# Sequence changes in a minibinder for a Bacteroidota 3-hydroxymyristoyl/3-hydroxydecanoyl-(acyl carrier protein) dehydratase

Target: MKYIPQGPPFVMIDELLRTGDTETLTAFTVREGHLFVDNGHFTEPGLMENMAQTAAAGMGKKAEDNQEPVRVGFIGAIKNWQLHRLPVIGDTLNTRISVLHQVMNAHIVQAVITCGGAPVAEAEFKIFLQEA

Starting binder: QYIRKLDEEEAFKLFLLSRAKLFIFVLMEDEGMSEEEAKKVVEKGVKKAFKYIEENGKDAIDLLSMFFTPNPNEESIKEFLEAFEKIFSQ

A model of the two together, with the target as the first chain:
Amino acid sequence: MKYIPQGPPFVMIDELLRTGDTETLTAFTVREGHLFVDNGHFTEPGLMENMAQTAAAGMGKKAEDNQEPVRVGFIGAIKNWQLHRLPVIGDTLNTRISVLHQVMNAHIVQAVITCGGAPVAEAEFKIFLQEA
Amino acid sequence: QYIRKLDEEEAFKLFLLSRAKLFIFVLMEDEGMSEEEAKKVVEKGVKKAFKYIEENGKDAIDLLSMFFTPNPNEESIKEFLEAFEKIFSQ
Repeated sequence: MKYIPQGPPFVMIDELLRTGDTETLTAFTVREGHLFVDNGHFTEPGLMENMAQTAAAGMGKKAEDNQEPVRVGFIGAIKNWQLHRLPVIGDTLNTRISVLHQVMNAHIVQAVITCGGAPVAEAEFKIFLQEA
Repeated sequence: QYIRKLDEEEAFKLFLLSRAKLFIFVLMEDEGMSEEEAKKVVEKGVKKAFKYIEENGKDAIDLLSMFFTPNPNEESIKEFLEAFEKIFSQ
């Protein structure tokens, strides 16, 4: 796995459901004992990490499908962070990353997490991809 | 219909906390530190990083983003540990 292959405490994504030109969709089920679970809830830092890992997974899959090197990305900004609720153990999170703009090596993406169709969290990320 | 909003600086700091948990794990697994010791080292580093951001604003965020936000792998974890020592352990 080209992403962080972590055991159960660090698994951030269970399934990469869809990758397209401008969208990536993942699924993740919150489990007891996860690093980002505290008092039965999945925490805000965990939600941010899930968004970042979803973005990385989509970019990595796209690079592989095009037979291109996976480029290292870093997060230069996180904008408009909104938390609607913290998920609980047993919740399945769906995270959608949508590319809003691309200028040179900078990618502005929207990240939206839902659970059962209801909002959980959202933000915009500015991601810089390094030259191969 | 939200319970919390964060500005850019607050959001970046919160993301560093997510990476701090990963780094605690690395110190325990690769360096054999106890959880208590690893937390103490990483939390001290986070405190210095937050102070650095407060003192230097966007310039600090730009530097920290290059070292602490790339998606880690075995090689990048080693580079992170070196950068962590250089920046935070003075």

All structures and outcomes described here were computed rather than measured.

## Ile3Leu and Pro70Leu

With Ile3Leu and Pro70Leu, the binder was predicted to bind more tightly than the starting design. Loop residue Pro70 had rested against target Val72 and Phe74. Leu70 reached a hydrophobic pocket lined by target Ala52, Ala55, Ala56, Ile75 and Ile127, and formed a backbone hydrogen bond with Gly73. Leu3 kept its hold on target Leu83 and added His84. Filling the pocket probably mattered more, although neither change was tested alone. This variant became the parent sequence, which only a better variant could replace.

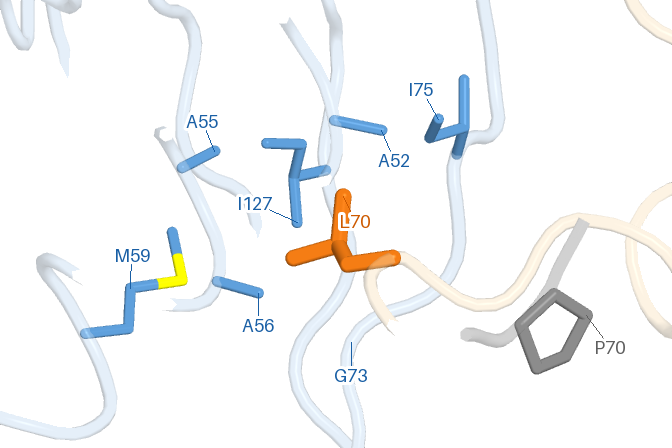
Pro70Leu near target Ala52, Ala56, Gly73 and Ile75, with the old binder overlaid on the new pose (old side chain gray, new orange, target residues blue). Only one of the repeated predictions is pictured each time, with dashes for its possible hydrogen bonds; a bond that most other predictions lack is treated as absent in the text.

## Glu8Ala, Ala11Leu and Leu70Val

Glu8Ala, Ala11Leu and Leu70Val likely disfavored complex formation severely. In the parent, helix 1 residues Glu8 and Ala11 met target Lys79 and Ile78, and Leu70 occupied the pocket. The variant could not be placed reliably on the target, so contacts could not explain the loss.

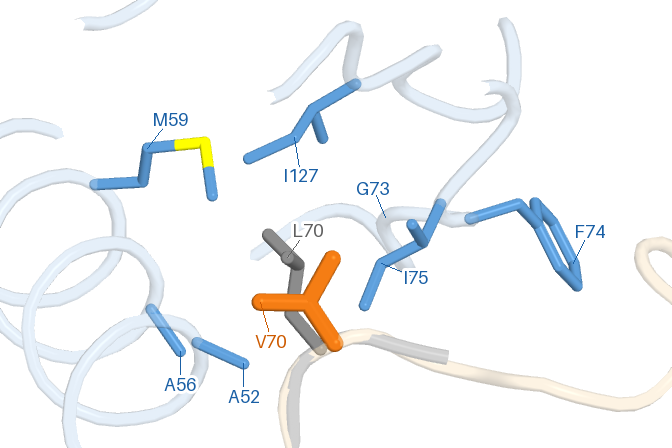
Leu70Val with target Ala52, Ala56, Ile75 and Ile127.

## Phe15Leu, Lys21Arg and Phe25Pro

Together, Phe15Leu, Lys21Arg and Phe25Pro pushed predicted binding upward. All lay in helix 1. Leu15 retained target Met48, Ile75 and Ile78 but left Glu49, a charged neighbor perhaps ill suited to an aromatic ring. Arg21 stayed against target Leu35 and Phe36, adding a hydrogen bond to the Leu35 backbone and a salt bridge with Asp38, plausibly through its longer reach. Pro25 kept target Pro9 and Phe10 and gained Leu35. The changes were carried forward together, their separate contributions unknown.

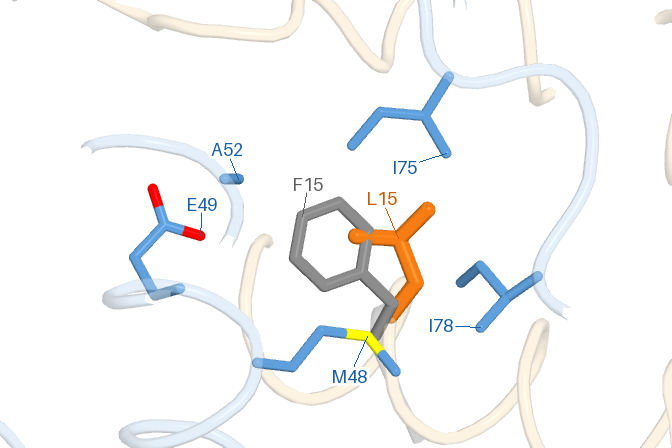
Phe15Leu with target Met48, Glu49, Ile75 and Ile78.

## Arg19Asn, Met66Trp and Leu70His

The Arg19Asn, Met66Trp and Leu70His variant looked, in the predictions, like a far worse binder than the parent sequence. Short, neutral Asn19 lost the salt bridge to target Glu49, and polar His70 left the pocket. Trp66, in helix 3, met target Phe74 more fully than methionine had, apparently without compensating.

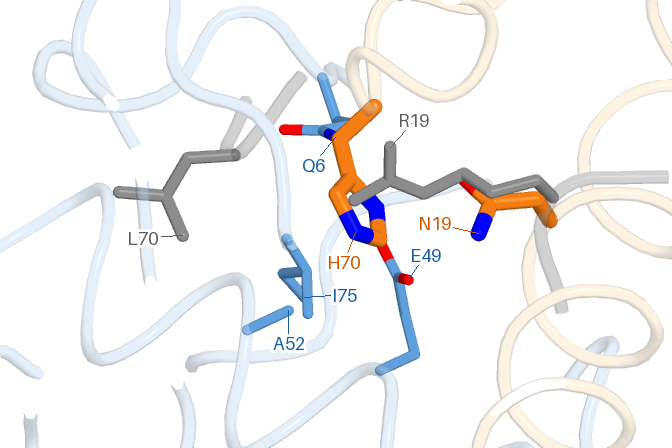
Leu70His and Arg19Asn near target Glu49, Ala52 and Ile75, with the old binder overlaid on the new pose.

## Leu3Ser, Ala11Phe and Phe68Met

When the binder took on Leu3Ser, Ala11Phe and Phe68Met, its predicted engagement was greatly impaired. Ser3 only grazed target Leu83 and His84, and the backbone bonds from binder positions 3 and 4 to Leu83 disappeared. Phe11 added target Ala77, while Met68 preserved the backbone bond to target Ile75. Loosening of the binder's N-terminal segment was a plausible cause.

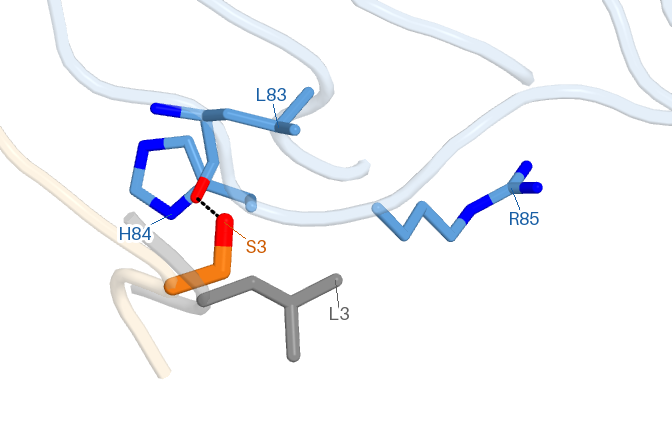
Leu3Ser with target Leu83, His84 and Arg85.

## Leu14Ile and Leu70Arg

With Leu14Ile and Leu70Arg, the binder was predicted to bind more loosely. Ile14, in helix 1, retained target Glu44, Pro45 and Met48 but lost Trp81. Arg70 abandoned the pocket for target Val72, and the loop's backbone bonds to Gly73 and Ile75 were lost. The nonpolar pocket presumably accommodated a charge poorly.

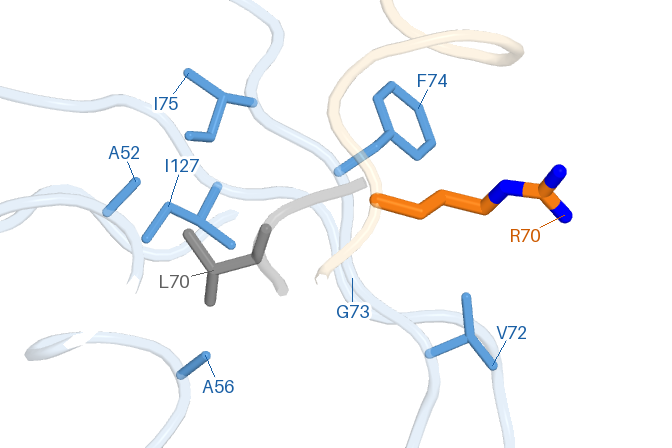
Leu70Arg with target Ala52, Ala56, Val72 and Ile75.

## Leu70Phe and Asn71Thr

Leu70Phe and Asn71Thr likely disfavored complex formation. Phe70 kept the pocket contacts and added target Met59, while Thr71 kept target Ala56 and added Pro5. Binder Thr69 lost target Phe74, possibly because the larger ring shifted the loop, but the contacts did not clearly explain the decline.

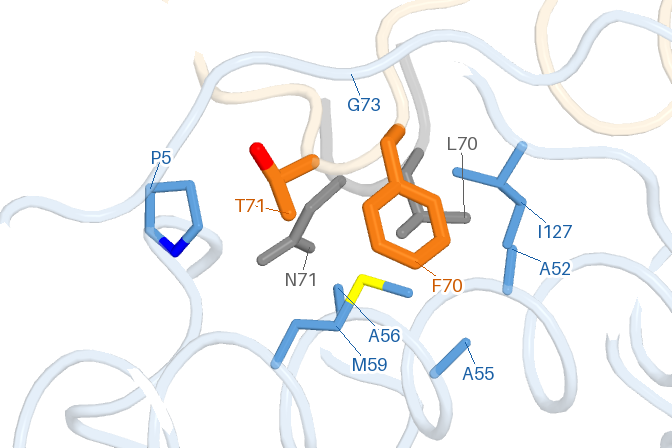
Leu70Phe and Asn71Thr with target Pro5, Ala52, Ala56 and Met59.

## Leu3Gln, Lys5Val and Leu6Tyr

Overall, Leu3Gln, Lys5Val and Leu6Tyr pushed predicted binding downward. Gln3 retained target His84 but lost both side-chain contact and backbone bonding with Leu83. Val5 still met target Gln82, and Tyr6 kept Trp81 while adding a hydrogen bond to Glu44. The weakened pairing along the target strand may have outweighed that addition.

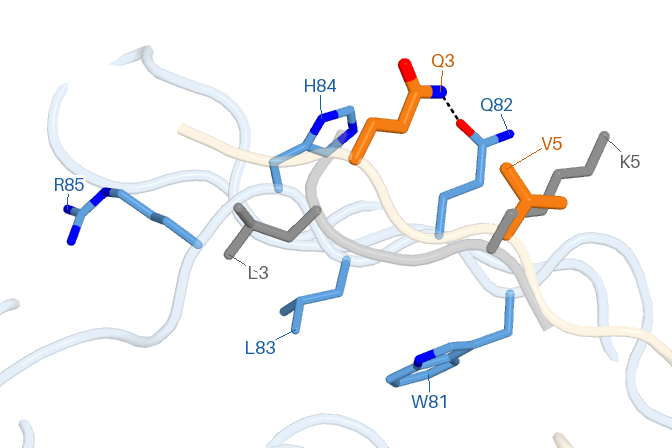
Leu3Gln and Lys5Val with target Gln82, Leu83 and His84.

## Arg21Lys and Leu22Glu

The Arg21Lys and Leu22Glu variant was modelled as a worse binder than the parent sequence. Lys21 kept target Phe36 but lost arginine's bonds to Leu35 and Asp38. Leu22 had lain against target Phe10 and Phe36, whereas Glu22 kept only Phe10 and brought its negative charge near target Glu49. Either change could have contributed.

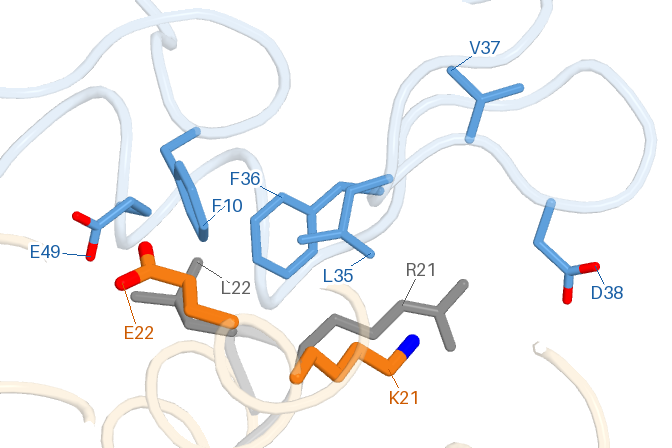
Leu22Glu and Arg21Lys with target Phe10, Phe36, Asp38 and Glu49.

## Leu6Ile, Ala11Gly and Pro72Ser

When the binder took on Leu6Ile, Ala11Gly and Pro72Ser, its predicted engagement was roughly preserved. Ile6 held target Trp81 as leucine had, while Gly11, lacking a side chain, only brushed Ile78. Loop residue Ser72 exchanged a backbone bond to target Gln6 for hydrogen bonds to Glu49 and Gln53. Gains and losses may have cancelled, and the parent sequence was retained.

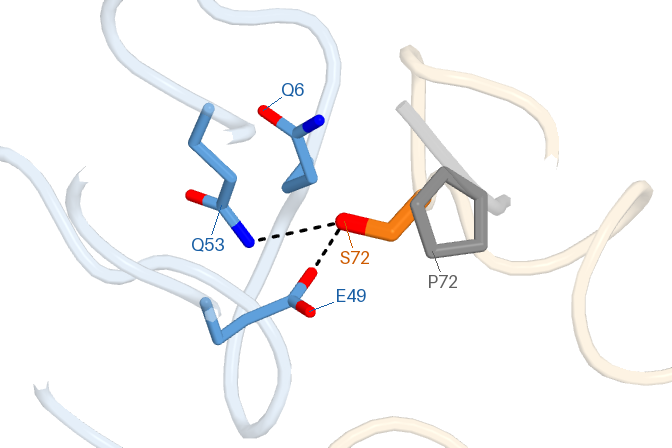
Pro72Ser with target Gln6, Glu49 and Gln53.

## Pro25Tyr, Ser65Asp and Met66Leu

With Pro25Tyr, Ser65Asp and Met66Leu, the binder was predicted to bind much more loosely. Tyr25 kept target Pro9 and Phe10 but lost Leu35. In helix 3, Asp65 remained marginal near target Phe74, and Leu66 lost methionine's faint contact with it. These modest differences did not account for so large a decline.

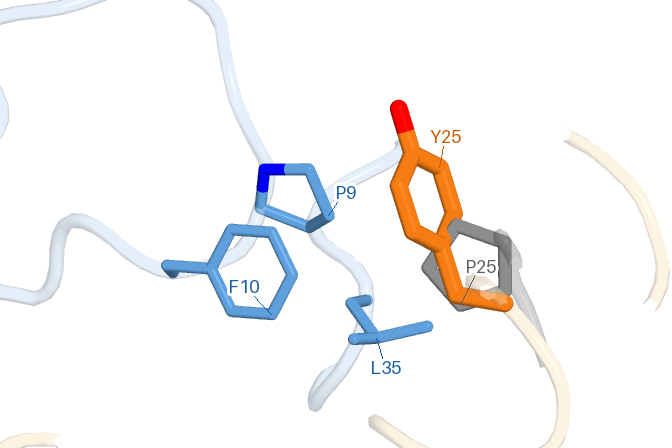
Pro25Tyr with target Pro9, Phe10 and Leu35.

## Leu3Lys, Leu6Trp and Glu8Met

Leu3Lys, Leu6Trp and Glu8Met likely disfavored complex formation strongly. Lys3 kept its backbone bond to target Leu83 but lost leucine's side-chain contacts. Bulky Trp6 still touched target Trp81, without the backbone bond. Neutral Met8 gave up the salt bridge to target Lys79 and lay against Ala77. The losses suggested a poorer fit along this target strand.

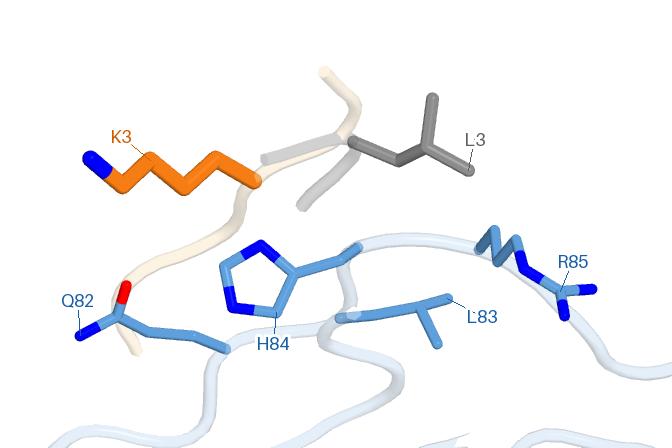
Leu3Lys with target Gln82, Leu83 and His84.

## Arg4Tyr and Arg19Asn

In combination, Arg4Tyr and Arg19Asn pushed predicted binding sharply downward. Tyr4 kept target Leu83 but replaced the salt bridge to Glu44 with a hydrogen bond. Asn19 scarcely reached target Glu49. Both variants containing Asn19 fared much worse, consistent with a need for positive charge opposite that glutamate, although neither isolated the change.

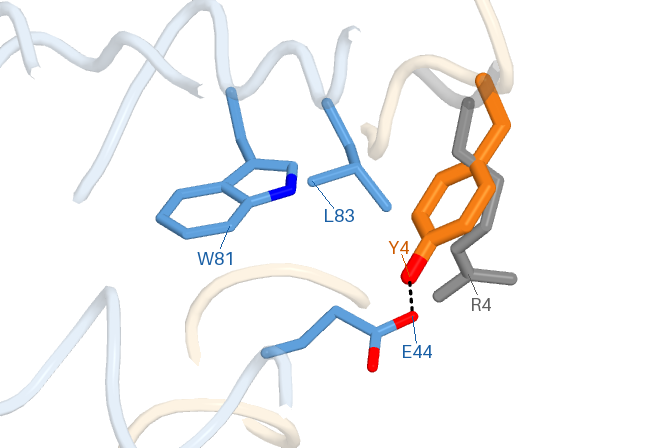
Arg4Tyr with target Glu44, Trp81 and Leu83.

## Arg4Trp and Leu70Arg

The Arg4Trp and Leu70Arg variant looked, by computation, like a far worse binder than the parent sequence. Trp4 retained target Leu83 but lost Glu44 entirely. This time Arg70 kept the Gly73 bond, lay along target Ala56 and Met59, and bonded to the backbone of target Arg71. It again missed Ala52, Ile75 and Ile127, suggesting that arginine could not replace leucine in the pocket.

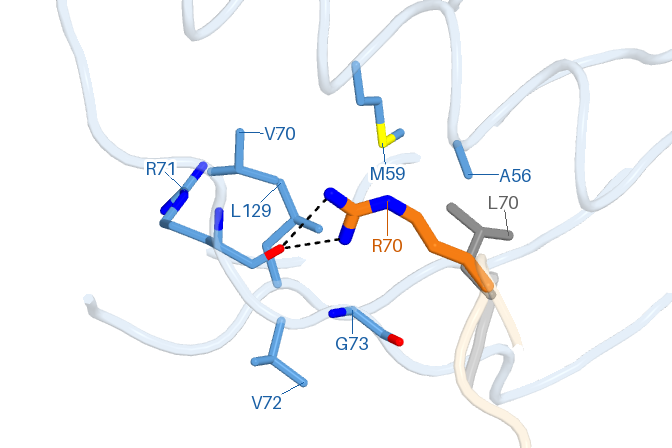
Leu70Arg with target Ala56, Met59, Arg71 and Gly73.

## Leu3Phe, Ala11Leu and Pro72Glu

When the binder took on Leu3Phe, Ala11Leu and Pro72Glu, its predicted engagement was severely impaired. Phe3 moved from target Leu83 and His84 to Gln82, while Glu72 kept the backbone bond to target Gln6. Leu11 extended beyond target Ile78 to Lys79 and Trp81. Binder Leu6 lost its bond to Trp81 and binder Glu8 its contact with Lys79, suggesting crowding by the larger side chain.

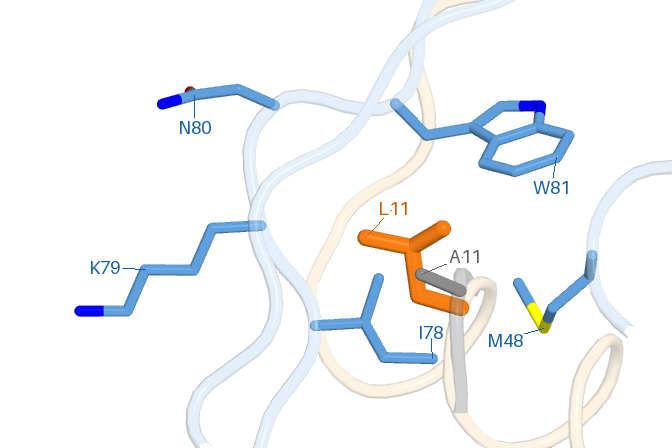
Ala11Leu with target Ile78, Lys79 and Trp81.

## Tyr2Pro, Ser18Ala and Asn71Ser

With Tyr2Pro, Ser18Ala and Asn71Ser, the binder was predicted to bind more tightly. Pro2 kept target His84 and added Gln82, although binder Gln1 lost its bond to His84 and Leu3 its side-chain contact with Leu83. Ala18 met target Pro45 as serine had, offering a nonpolar, helix-favoring group. Ser71 traded contact with target Ala56 for a hydrogen bond to Gln6. No single change could be credited, and all entered the parent sequence.

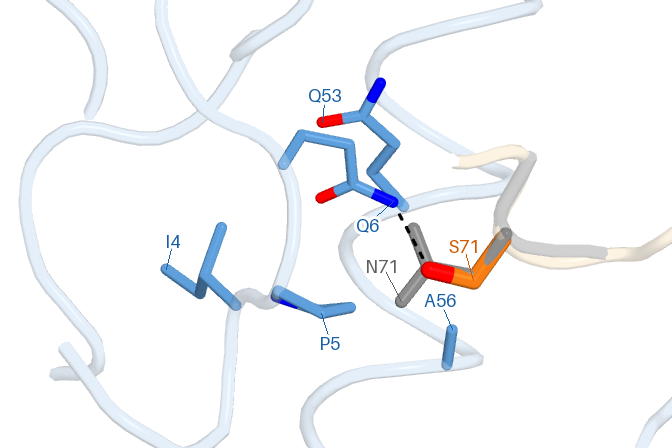
Asn71Ser with target Gln6, Gln53 and Ala56.

## Leu6Met, Leu70Phe and Pro72Phe

Leu6Met, Leu70Phe and Pro72Phe likely disfavored complex formation. Met6 preserved the interactions with target Trp81, and Phe70 filled the pocket and added Phe74. Phe72 traded the bond to target Gln6 for contacts with Ala56, Met59, Gly60 and Val70. Binder Arg21 lost its salt bridge to Asp38, and Thr69 again lost Phe74, so the added bulk may have shifted the pose.

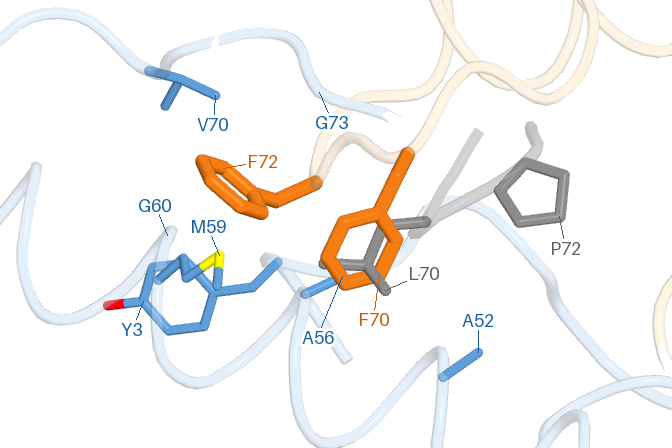
Leu70Phe and Pro72Phe with target Ala52, Ala56, Met59 and Val70.

## Arg4Ser, Ala11Leu and Leu17Lys

Together, Arg4Ser, Ala11Leu and Leu17Lys pushed predicted binding downward. Ser4 formed a hydrogen bond to target Glu44 in place of the salt bridge, and Lys17, in helix 1, still met Pro45. Leu11 again reached target Lys79 and Trp81 while binder Glu8 and Leu6 lost the same interactions as before, supporting the crowding interpretation.

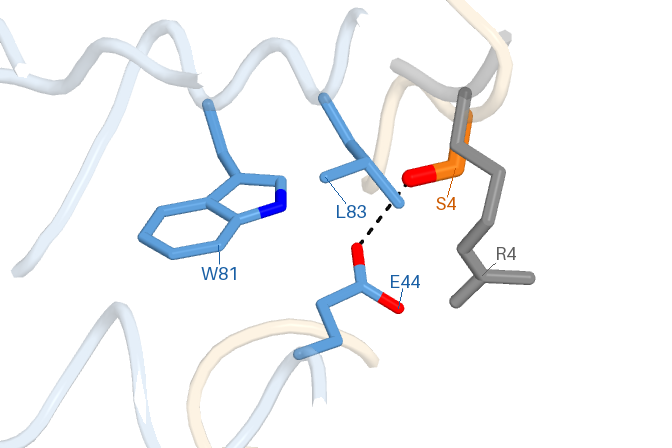
Arg4Ser with target Glu44, Trp81 and Leu83.

## Lys5Ile, Leu17Thr and Ile77Leu

The Lys5Ile, Leu17Thr and Ile77Leu variant was modelled as a worse binder than the parent sequence. Ile5 only skimmed target Gln82, which lysine had contacted, while Thr17 retained Pro45. Leu77, in helix 4, lost target Phe10, as did binder Leu22. Reduced coverage of that aromatic ring may have contributed.

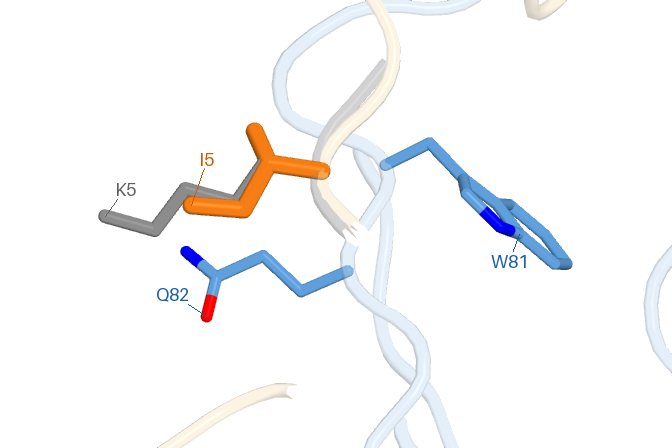
Lys5Ile with target Trp81 and Gln82.

## Final design

The best design carried Tyr2Pro, Ile3Leu, Phe15Leu, Ser18Ala, Lys21Arg, Phe25Pro, Pro70Leu and Asn71Ser. It was predicted to bind far better than the starting design, with a confidently modelled interface.

Final binder: QPLRKLDEEEAFKLLLLARARLFIPVLMEDEGMSEEEAKKVVEKGVKKAFKYIEENGKDAIDLLSMFFTLSPNEESIKEFLEAFEKIFSQ

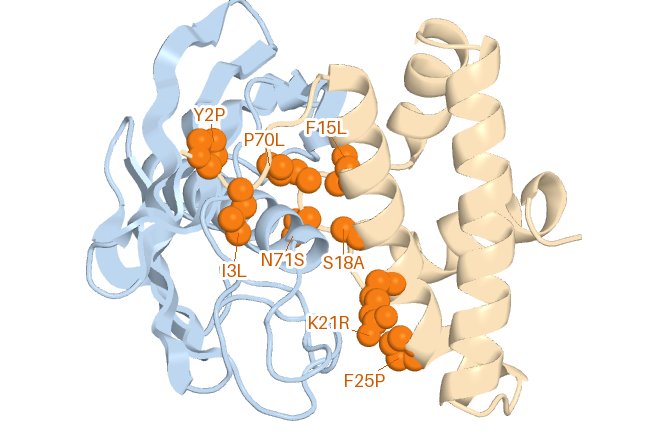
The final complex, with the target pale blue, the binder pale orange and side chains differing from the start as orange spheres.

## What the predictions favored

Because every variant combined changes, these preferences were inferred from contacts and recurring patterns.

The predictions favored leucine at binder position 70, within the target's Ala52, Ala56, Ile75 and Ile127 pocket. Every variant replacing it with valine, histidine, arginine or phenylalanine fared worse. Nearby, the small polar Ser71 could bond to target Gln6.

Along the target strand, the favored designs kept backbone bonds from binder Leu3 and Arg4 to Leu83, and from Leu6 to Trp81. Polar or aromatic residues at position 3, and large residues at position 11, accompanied poorer predicted binding.

Elsewhere, the predictions favored binder Leu14, Leu15 and Ala18 over the surface around target Pro45 and Met48, and binder Leu22, Pro25 and Ile77 around target Phe10. They also favored complementary charges, pairing binder Arg4, Arg19 and Arg21 with target Glu44, Glu49 and Asp38, respectively, and binder Glu8 with target Lys79. Designs that removed these salt bridges or placed an acid near Glu49 were disfavored, even when they gained contacts elsewhere.